The starting design is a nanobody that sets all three binding loops, CDR1 to CDR3, against helices and loops of its target, a predicted ester cyclase from Actinomycetes.

Target: MSNKTVARRILDEGFSQGNADVLDEVMSEDFVNHNAPPGMDTSREGVKSVILIERQGFPDLKVNIINEFEDGEYVIQHVELTGTHKGVVFGAEPTGRTISWNEIHIARVRDGRVSDHWACNDLHVLMMQLGKMAPPDTSAFRRAPAAS

Starting nanobody: EVQLVESGGGVVQPGRSLRLSCAASGFDIRFLNMHWVRQAPGKGLEWIGNIFVLNKKNYNPSLKSLVTISRDDSTNTLYLQMNSLRAEDTAIYYCARIAFYYVSPPDYLSYLDYWGKGTLVTVSS

Modelled complex:
């Protein structure tokens, strides 16, 4: 099974299908999530918690791979997440909106299992769609400031 | 509408036990970070502990031997069991919720988004 296939099972079976127990098969016992949310442990159990929370917030959550790369032990997944906001998540009461946002995930695969994970999430876009953050103020880019 | 309603407070003698309840509505308690916090007269807020997804619990180290947090998923209710109560345990007890679990800005108290009205516990002989 390729490293890409192992990493994809987390997204497809875990997040898109809600099978958090897949992590016991595809992640090593010493797995570390280097970008774990605050207050959540960095182990496989922490990622199971994220799956449960996000699927409760977005029962139709789907992860779509836009681009995927492999370099040695590393798999990089550029993804779009979509869902309908029906539960409390990310500090927001349900809005009923269908939203989408992007994430970059890096998985290190050793001995057929993911041992390490990093992520960079477009949280600003997500939070704007949930009504928890205003769009950035871009007025400063329309005219050069006065010379000092 | 999100509501948290505490109950079970009252006057109790030192050395006794008391169980507080927090009935939650408008959300599923299993998936939120639920906290107990208290405030003694003239004092600041004191964190008691929390219960989170997959039944993960943490307690204030100074209270750990005296308190137990639990929940009943079928009634959507959070509990605080307190044992060997002392006069210094006199306080208003609040249940509270954190809904934001992502990205690390300021401390927990800045992220408690809903609070109950509190229930008064008076430990007096």
């Amino acid at each position: 099974m390729s490293n890409k296939t192992v990493a994809r099972r987390i997204l497809d079976e875990g997040f898109s299908q809600g099978n958090a127990d897949v992590l016991d098969e595809v992640m090593s016992e010493d797995f570390v999530n280097h970008n774990a949310p605050p207050g959540m442990d960095t182990s496989r159990e922490g990622v199971k918690s994220v799956i449960l929370i996000e699927r409760q917030g977005f029962p139709d959550l789907k992860v779509n791979i836009i681009n995927e790369f492999e370099d040695g032990e590393y798999v990089i997944q550029h993804v779009e997440l979509t869902g309908t906001h029906k539960g409390v998540v990310f500090g927001a009461e349900p809005t009923g909106r269908t939203i989408s946002w992007n994430e970059i995930h890096i998985a290190r695969v050793r001995d057929g299992r993911v041992s390490d994970h990093w992520a960079c999430n477009d949280l600003h876009v997500l939070m704007m769609q949930l009504g928890k953050m205003a769009p950035p103020d871009t007025s400063a880019f329309r005219r050069a400031p006065a010379a000092s | 509408e999100v509501q948290l309603v505490e109950s079970g407070g009252g006057v109790v003698q030192p050395g006794r036990s008391l169980r507080l309840s927090c009935a939650a509505s408008g959300f599923d308690i299993r998936f939120l970070n639920m906290h107990w916090v208290r405030q003694a007269p003239g004092k600041g807020l004191e964190w008691i502990g929390n219960i989170f997804v997959l039944n993960k619990k943490n307690y204030n180290p100074s209270l750990k031997s005296l308190v137990t947090i639990s929940r009943d998923d079928s009634t959507n209710t959070l509990y605080l069991q307190m044992n060997s109560l002392r006069a210094e345990d006199t306080a208003i007890y609040y249940c509270a919720r954190i809904a934001f679990y992502y990205v690390s800005p300021p401390d927990y108290l800045s992220y408690l988004d809903y609070w109950g009205k509190g229930t008064l516990v008076t430990v007096s002989s």

All structures and binding effects here are computed, not measured. Numbering is sequential along each chain, with no antibody scheme.

The binder's Phe31, Val53 and Leu54 gather around Leu52 on a target helix. In CDR3, Phe100, Tyr101 and Tyr102 meet the target's Phe90, while binder Lys56 and Arg97 form salt bridges with target Asp41 and Glu93. Each variant is made from, and compared with, the best design so far, called the reference.

## Variant 1

Is the variant with aspartate in place of Leu54 going to bind the target worse? Yes, it is predicted to. In CDR2, leucine rests against the target's Lys48 and Leu52. Aspartate might pair with the lysine, but the lost nonpolar contact probably matters more.

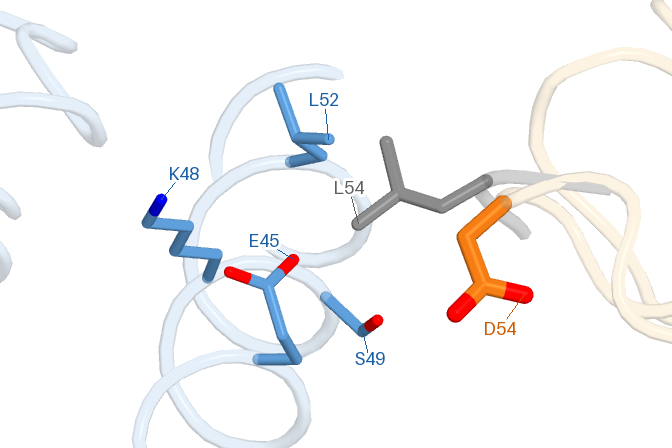
Aspartate (orange) in place of Leu54 (gray), overlaid on the reference pose, with target Glu45, Lys48, Ser49 and Leu52 in blue. Throughout, dashed lines are the polar contacts of just the one model drawn; the description keeps to bonds found in a majority of the models.

## Variant 2

Does binding improve or worsen with histidine, serine, serine and leucine in place of Phe31, Val53, Arg97 and Tyr102, respectively? Predicted binding worsens, and no reliable pose emerges. The old side chains cover the target's Leu52, pair with Glu93 and hydrogen-bond to Asn121, so the cost could arise in any of the three loops.

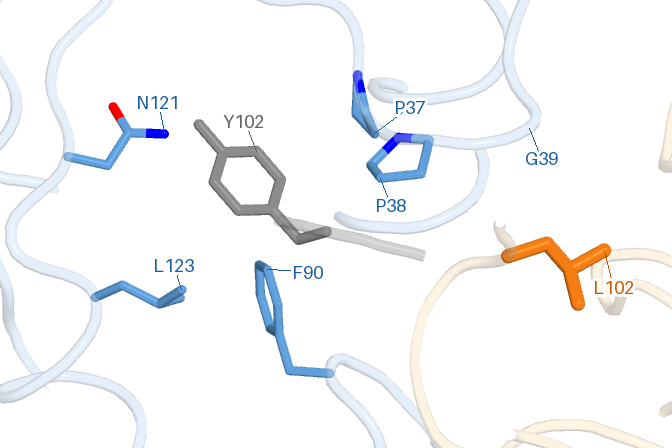
Leucine in place of Tyr102, overlaid on the reference pose near target Pro37, Phe90, Asn121 and Leu123.

## Variant 3

Should leucine in place of Phe31 be avoided? Yes, modelled binding drops. This CDR1 ring lies against the target's Leu52 and Gln56. Leucine is also nonpolar, which suggests that the site values a broad, flat ring.

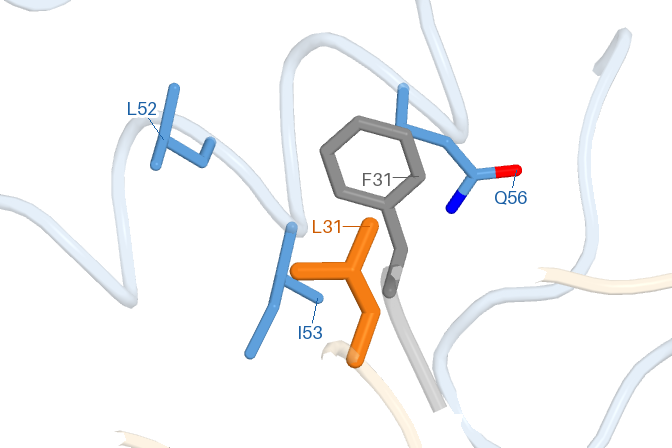
Leucine in place of Phe31, beside target Leu52, Ile53 and Gln56.

## Variant 4

Does tyrosine in place of Phe31 reduce binding? No, it increases predicted binding, and this variant becomes the reference. Tyrosine keeps the contacts with target Leu52 and Gln56, while the binder's Tyr101 gains packing against Glu54. The added hydroxyl may suit the polar surroundings of Gln56, though no new hydrogen bond appears.

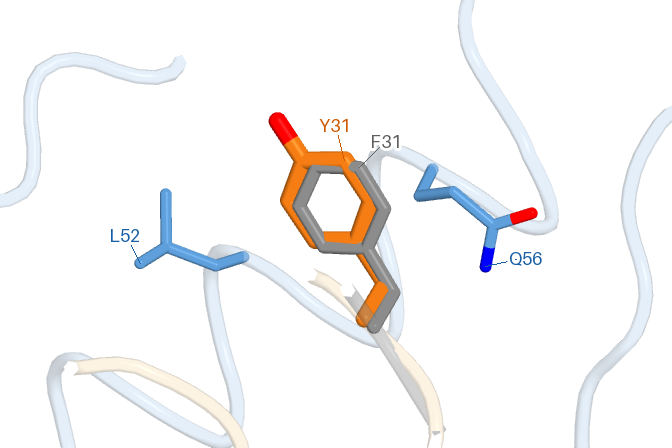
Tyrosine in place of Phe31, beside target Leu52 and Gln56.

## Variant 5

Will threonine, arginine, glutamine and tryptophan in place of Tyr31, Lys56, Phe100 and Val103 make binding worse? Yes, far worse in the prediction. Arginine could preserve the salt bridge to target Asp41, but the rings touching Leu52 and Phe90 are gone. Tryptophan may also crowd the target's Pro38 and Gly39, which valine only grazes.

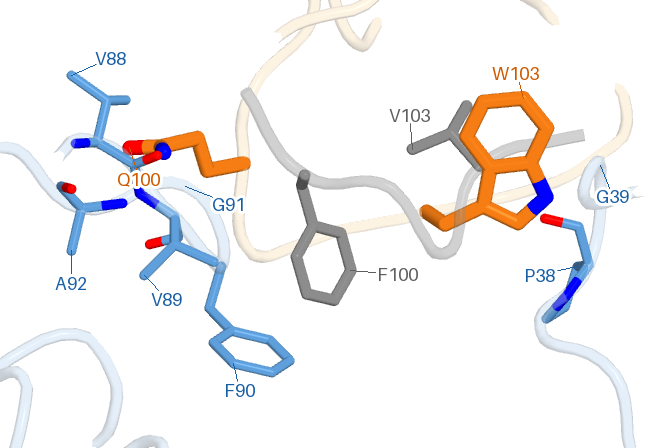
Glutamine and tryptophan in place of Phe100 and Val103, overlaid on the reference pose near target Pro38, Gly39 and Phe90.

## Variant 6

Can you tell whether serine, methionine and isoleucine in place of Tyr31, Leu32 and Phe100 improve or worsen binding? They greatly worsen computed binding. The original residues touch the target's Leu52, Val88 and Phe90, respectively. Losing the ring at 31 is a plausible contributor, given variant 3, but is not isolated here.

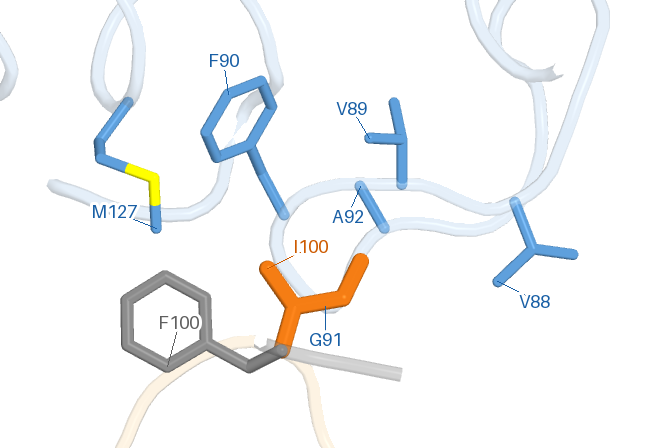
Isoleucine in place of Phe100, overlaid on the reference pose near target Phe90 and Met127.

## Variant 7

Should alanine, asparagine and two leucines in place of Phe27, Lys56, Phe100 and Tyr101 be avoided? Yes, expected binding falls sharply. Phe27 hardly reaches the target, but Lys56 pairs with its Asp41, and Tyr101 hydrogen-bonds to its Glu54 amid Pro37, Met40, Ile53 and Phe90. The replacements offer neither that charge nor that hydroxyl, which may explain the fall.

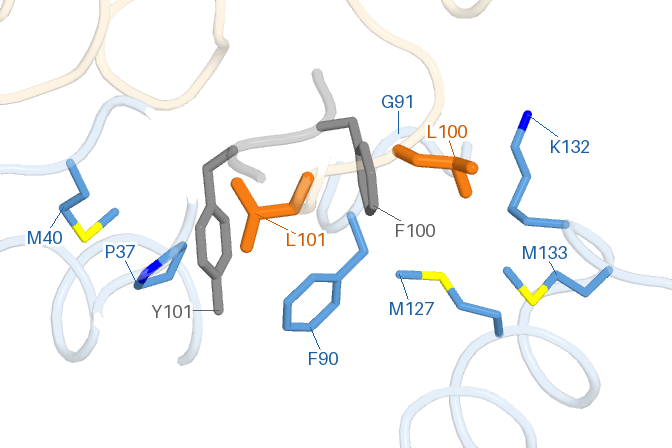
Leucines in place of Phe100 and Tyr101, with target Pro37, Met40, Phe90 and Met127.

## Variant 8

Do leucine, asparagine and serine in place of Val53, Leu54 and Tyr101 reduce binding? Yes, the predicted loss is large. The CDR2 mutations alter the nonpolar patch facing target Leu52, and serine is probably too short to fill tyrosine's space or reach Glu54.

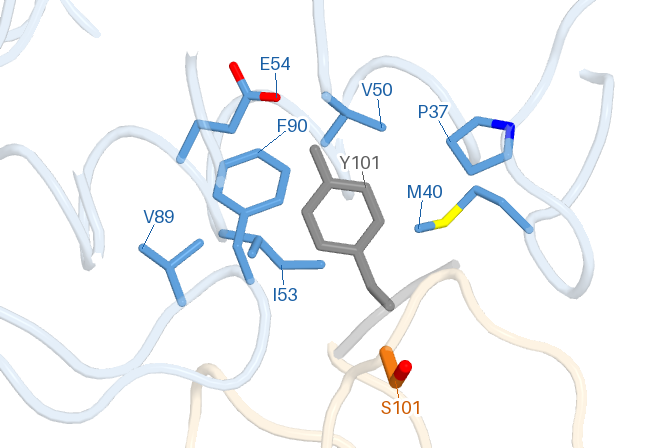
Serine in place of Tyr101, overlaid on the reference pose among target Met40, Ile53, Glu54 and Phe90.

## Variant 9

Is a variant with serine, lysine, leucine and phenylalanine in place of Asn33, Asn58, Ala99 and Tyr102 going to bind worse? Yes, much worse, as modelled. Neither asparagine has a lasting target contact, but Ala99 makes backbone hydrogen bonds with the target's Phe90 and Gly91, a close approach that leucine could obstruct. The hydroxyl that bonds to target Asn121 also goes, so the cause remains open.

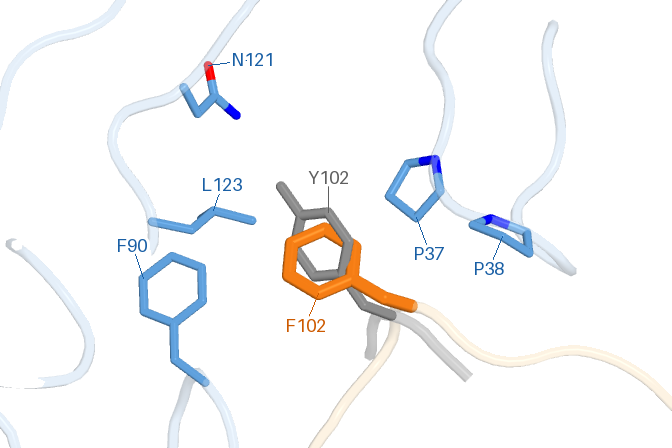
Phenylalanine in place of Tyr102, with target Pro37, Phe90, Asn121 and Leu123.

## Variant 10

Does arginine in place of Tyr101 improve or worsen binding? It worsens predicted binding severely, leaving no dependable pose. Arginine could in principle pair with target Glu54, but it likely fits poorly among the nonpolar Pro37, Met40, Ile53 and Phe90. This single mutation points to Tyr101 as an anchor.

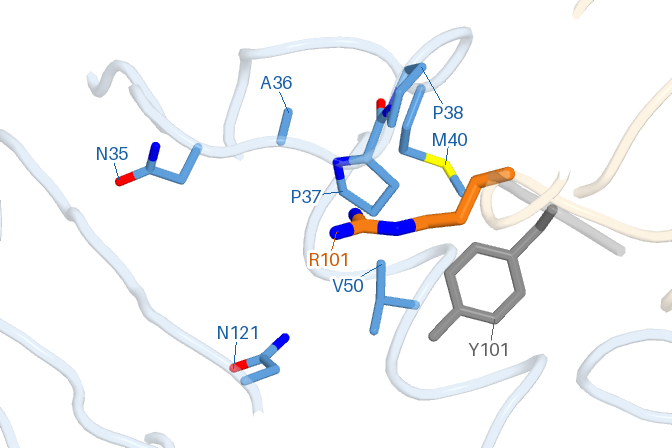
Arginine in place of Tyr101, overlaid on the reference pose near target Pro37, Met40 and Val50.

## Variant 11

Should threonine, tryptophan and alanine in place of Val103, Ser104 and Pro105 be avoided? Yes, computed binding drops steeply. Ser104 sits against the target's Pro38, and its neighbours brush the same loop. Tryptophan may be too bulky here, or losing proline may loosen CDR3.

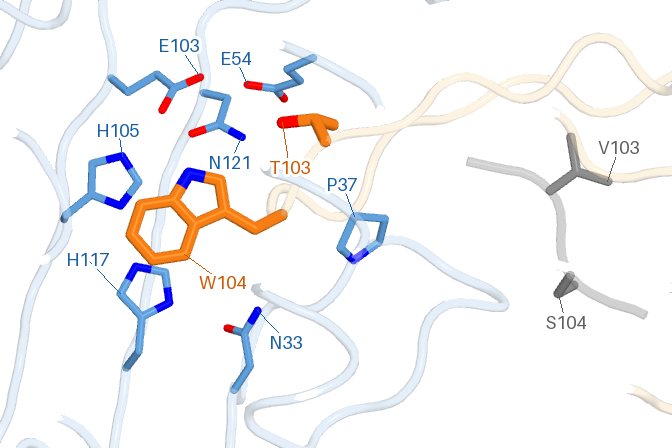
Threonine and tryptophan in place of Val103 and Ser104, overlaid on the reference pose near target Pro37, Glu54 and Asn121.

## Variant 12

Do aspartate, phenylalanine and alanine in place of Phe100, Tyr102 and Tyr111 reduce binding? No, predicted binding rises greatly, and all three enter the reference. Asp100 still touches target Phe90 but gives up Met127. Phe102 takes up Met127 alongside Phe90 and Leu123, losing Pro37, Pro38 and the hydrogen bond to Asn121.

Tyr101 gains a backbone hydrogen bond to target Gly39 and loses its packing against Glu54, while position 111 has no stable contact before or after. CDR3 seems to settle into a better fit, though no single mutation can take the credit.

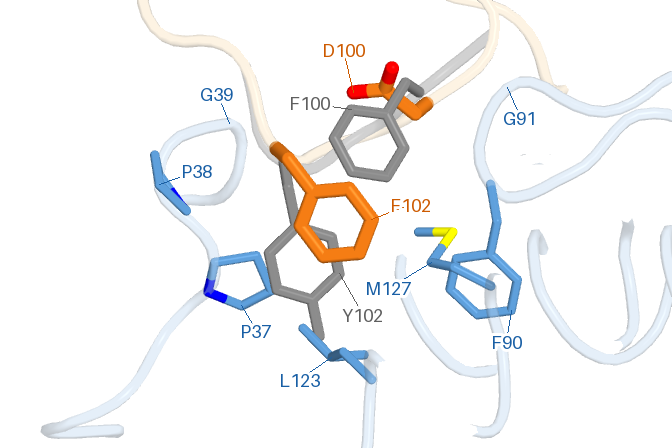
Aspartate and phenylalanine in place of Phe100 and Tyr102, with target Gly39, Phe90, Leu123 and Met127.

## Variant 13

Will proline in place of Ser104 weaken binding? Yes, the prediction is far worse. Proline only skims target Pro38, where serine sat snugly. Phe102 gains Pro37 but loses Leu123, Asp100 leaves Phe90, and Tyr101 loses its bond to Gly39. In this setting, the stiffer backbone appears to shift CDR3.

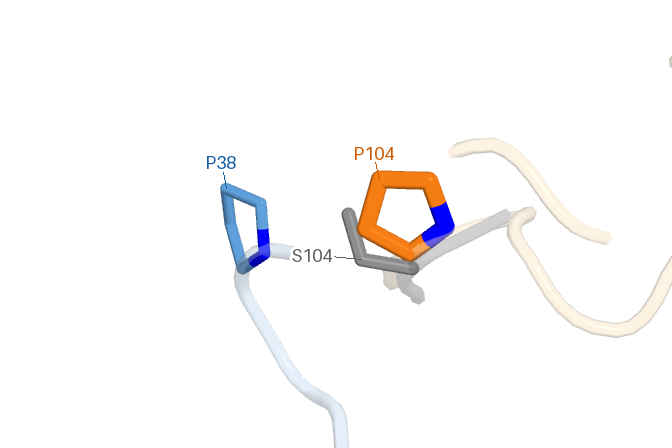
Proline in place of Ser104, beside target Pro38.

## Variant 14

Can you tell whether lysine, aspartate and proline in place of Arg30, Asn55 and Ser104 help or hurt binding? They hurt modelled binding badly. Positions 30 and 55 hold no steady contact, but residue 104 moves from target Pro38 to Met40, which the binder's Phe52 releases. Pro105 meets target Gly39 as Tyr101 loses its bond there, again suggesting a displaced loop.

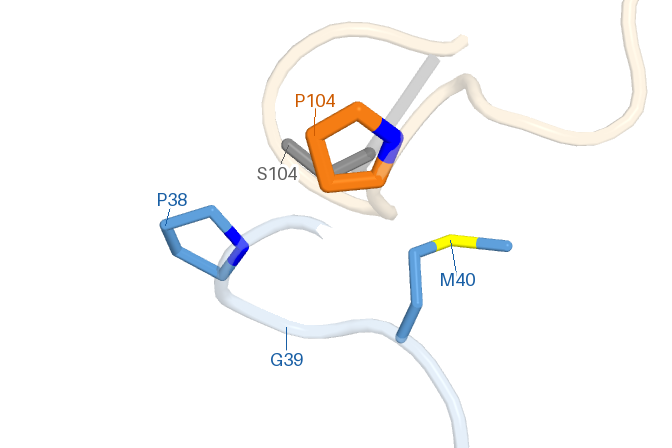
Proline in place of Ser104, with target Pro38, Gly39 and Met40.

## Variant 15

Should asparagine in place of Ile98 be avoided? Yes, predicted binding declines. Neither side chain steadily touches the target, and Phe102 even gains target Pro37, so the contacts do not explain it. Isoleucine may support CDR3 from within.

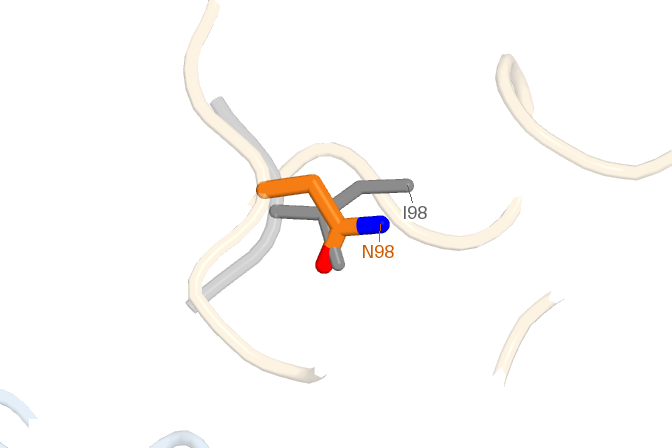
Asparagine in place of Ile98, with no target residue near enough to draw.

## Variant 16

Do lysine, proline, tryptophan and lysine in place of Arg30, Ser104, Tyr108 and Ser110 reduce binding? No, expected binding increases, making this the reference. Pro104 keeps contact with target Pro38, and Phe102 adds Pro37 and Pro38. The other mutated positions make no lasting target contact, but may help the loop accommodate a proline that is costly alone.

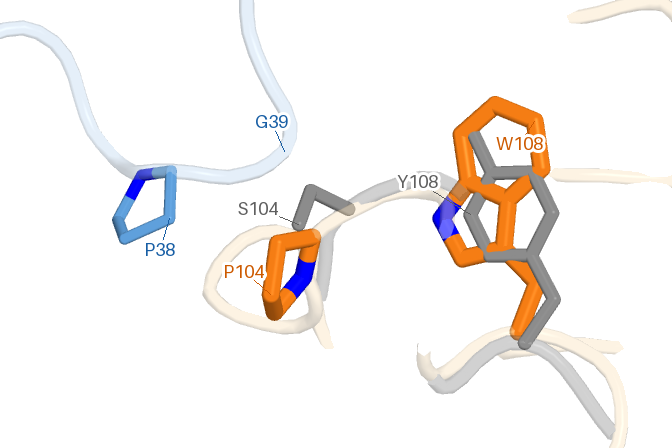
Proline and tryptophan in place of Ser104 and Tyr108, with target Pro38 and Gly39.

## Variant 17

Is the variant with leucine, methionine, threonine and lysine in place of Phe52, Val53, Leu54 and Tyr101 going to bind worse? Yes, it is predicted to bind far worse. The CDR2 trio covers the target's Met40 and the helix around Leu52. Reshaping it while putting a charge in Tyr101's largely nonpolar site probably disrupts the heart of the interface.

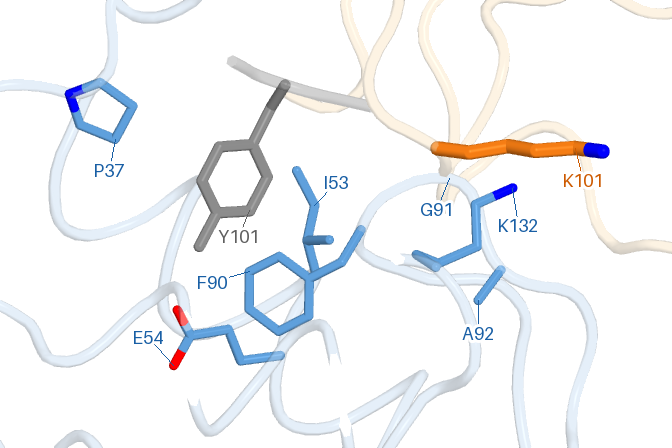
Lysine in place of Tyr101, overlaid on the reference pose near target Pro37, Ile53, Glu54 and Phe90.

## What the target wants

Variant 16 is the best design overall, with a confidently modelled interface and far better predicted binding than the start. It combines the mutations of variants 4, 12 and 16.

Final nanobody: EVQLVESGGGVVQPGRSLRLSCAASGFDIKYLNMHWVRQAPGKGLEWIGNIFVLNKKNYNPSLKSLVTISRDDSTNTLYLQMNSLRAEDTAIYYCARIADYFVPPPDWLKALDYWGKGTLVTVSS

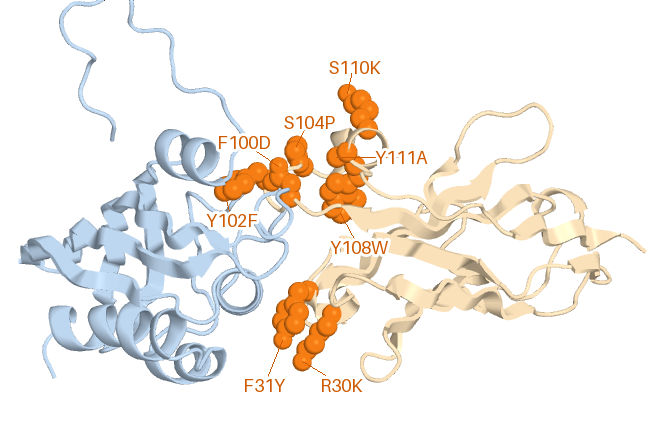
The final complex, with the target pale blue, the binder pale orange and side chains that differ from the start as orange spheres.

The predictions favor tyrosine at binder position 101, with its ring among nonpolar residues and a hydrogen bond to target Glu54. Along the target helix, they favor an aromatic at 31, preferably tyrosine, and nonpolar side chains at 52 to 54. The best design also keeps a small Ala99 and the salt bridges from Lys56 and Arg97, though none is tested alone.

Asp100 and Phe102 are favored against target Phe90 as a set with Ala111, and Pro104 only alongside Lys30, Trp108 and Lys110. The predictions argue against aspartate at 54, asparagine at 98, a positive charge at 101, and losing the ring at either 31 or 101.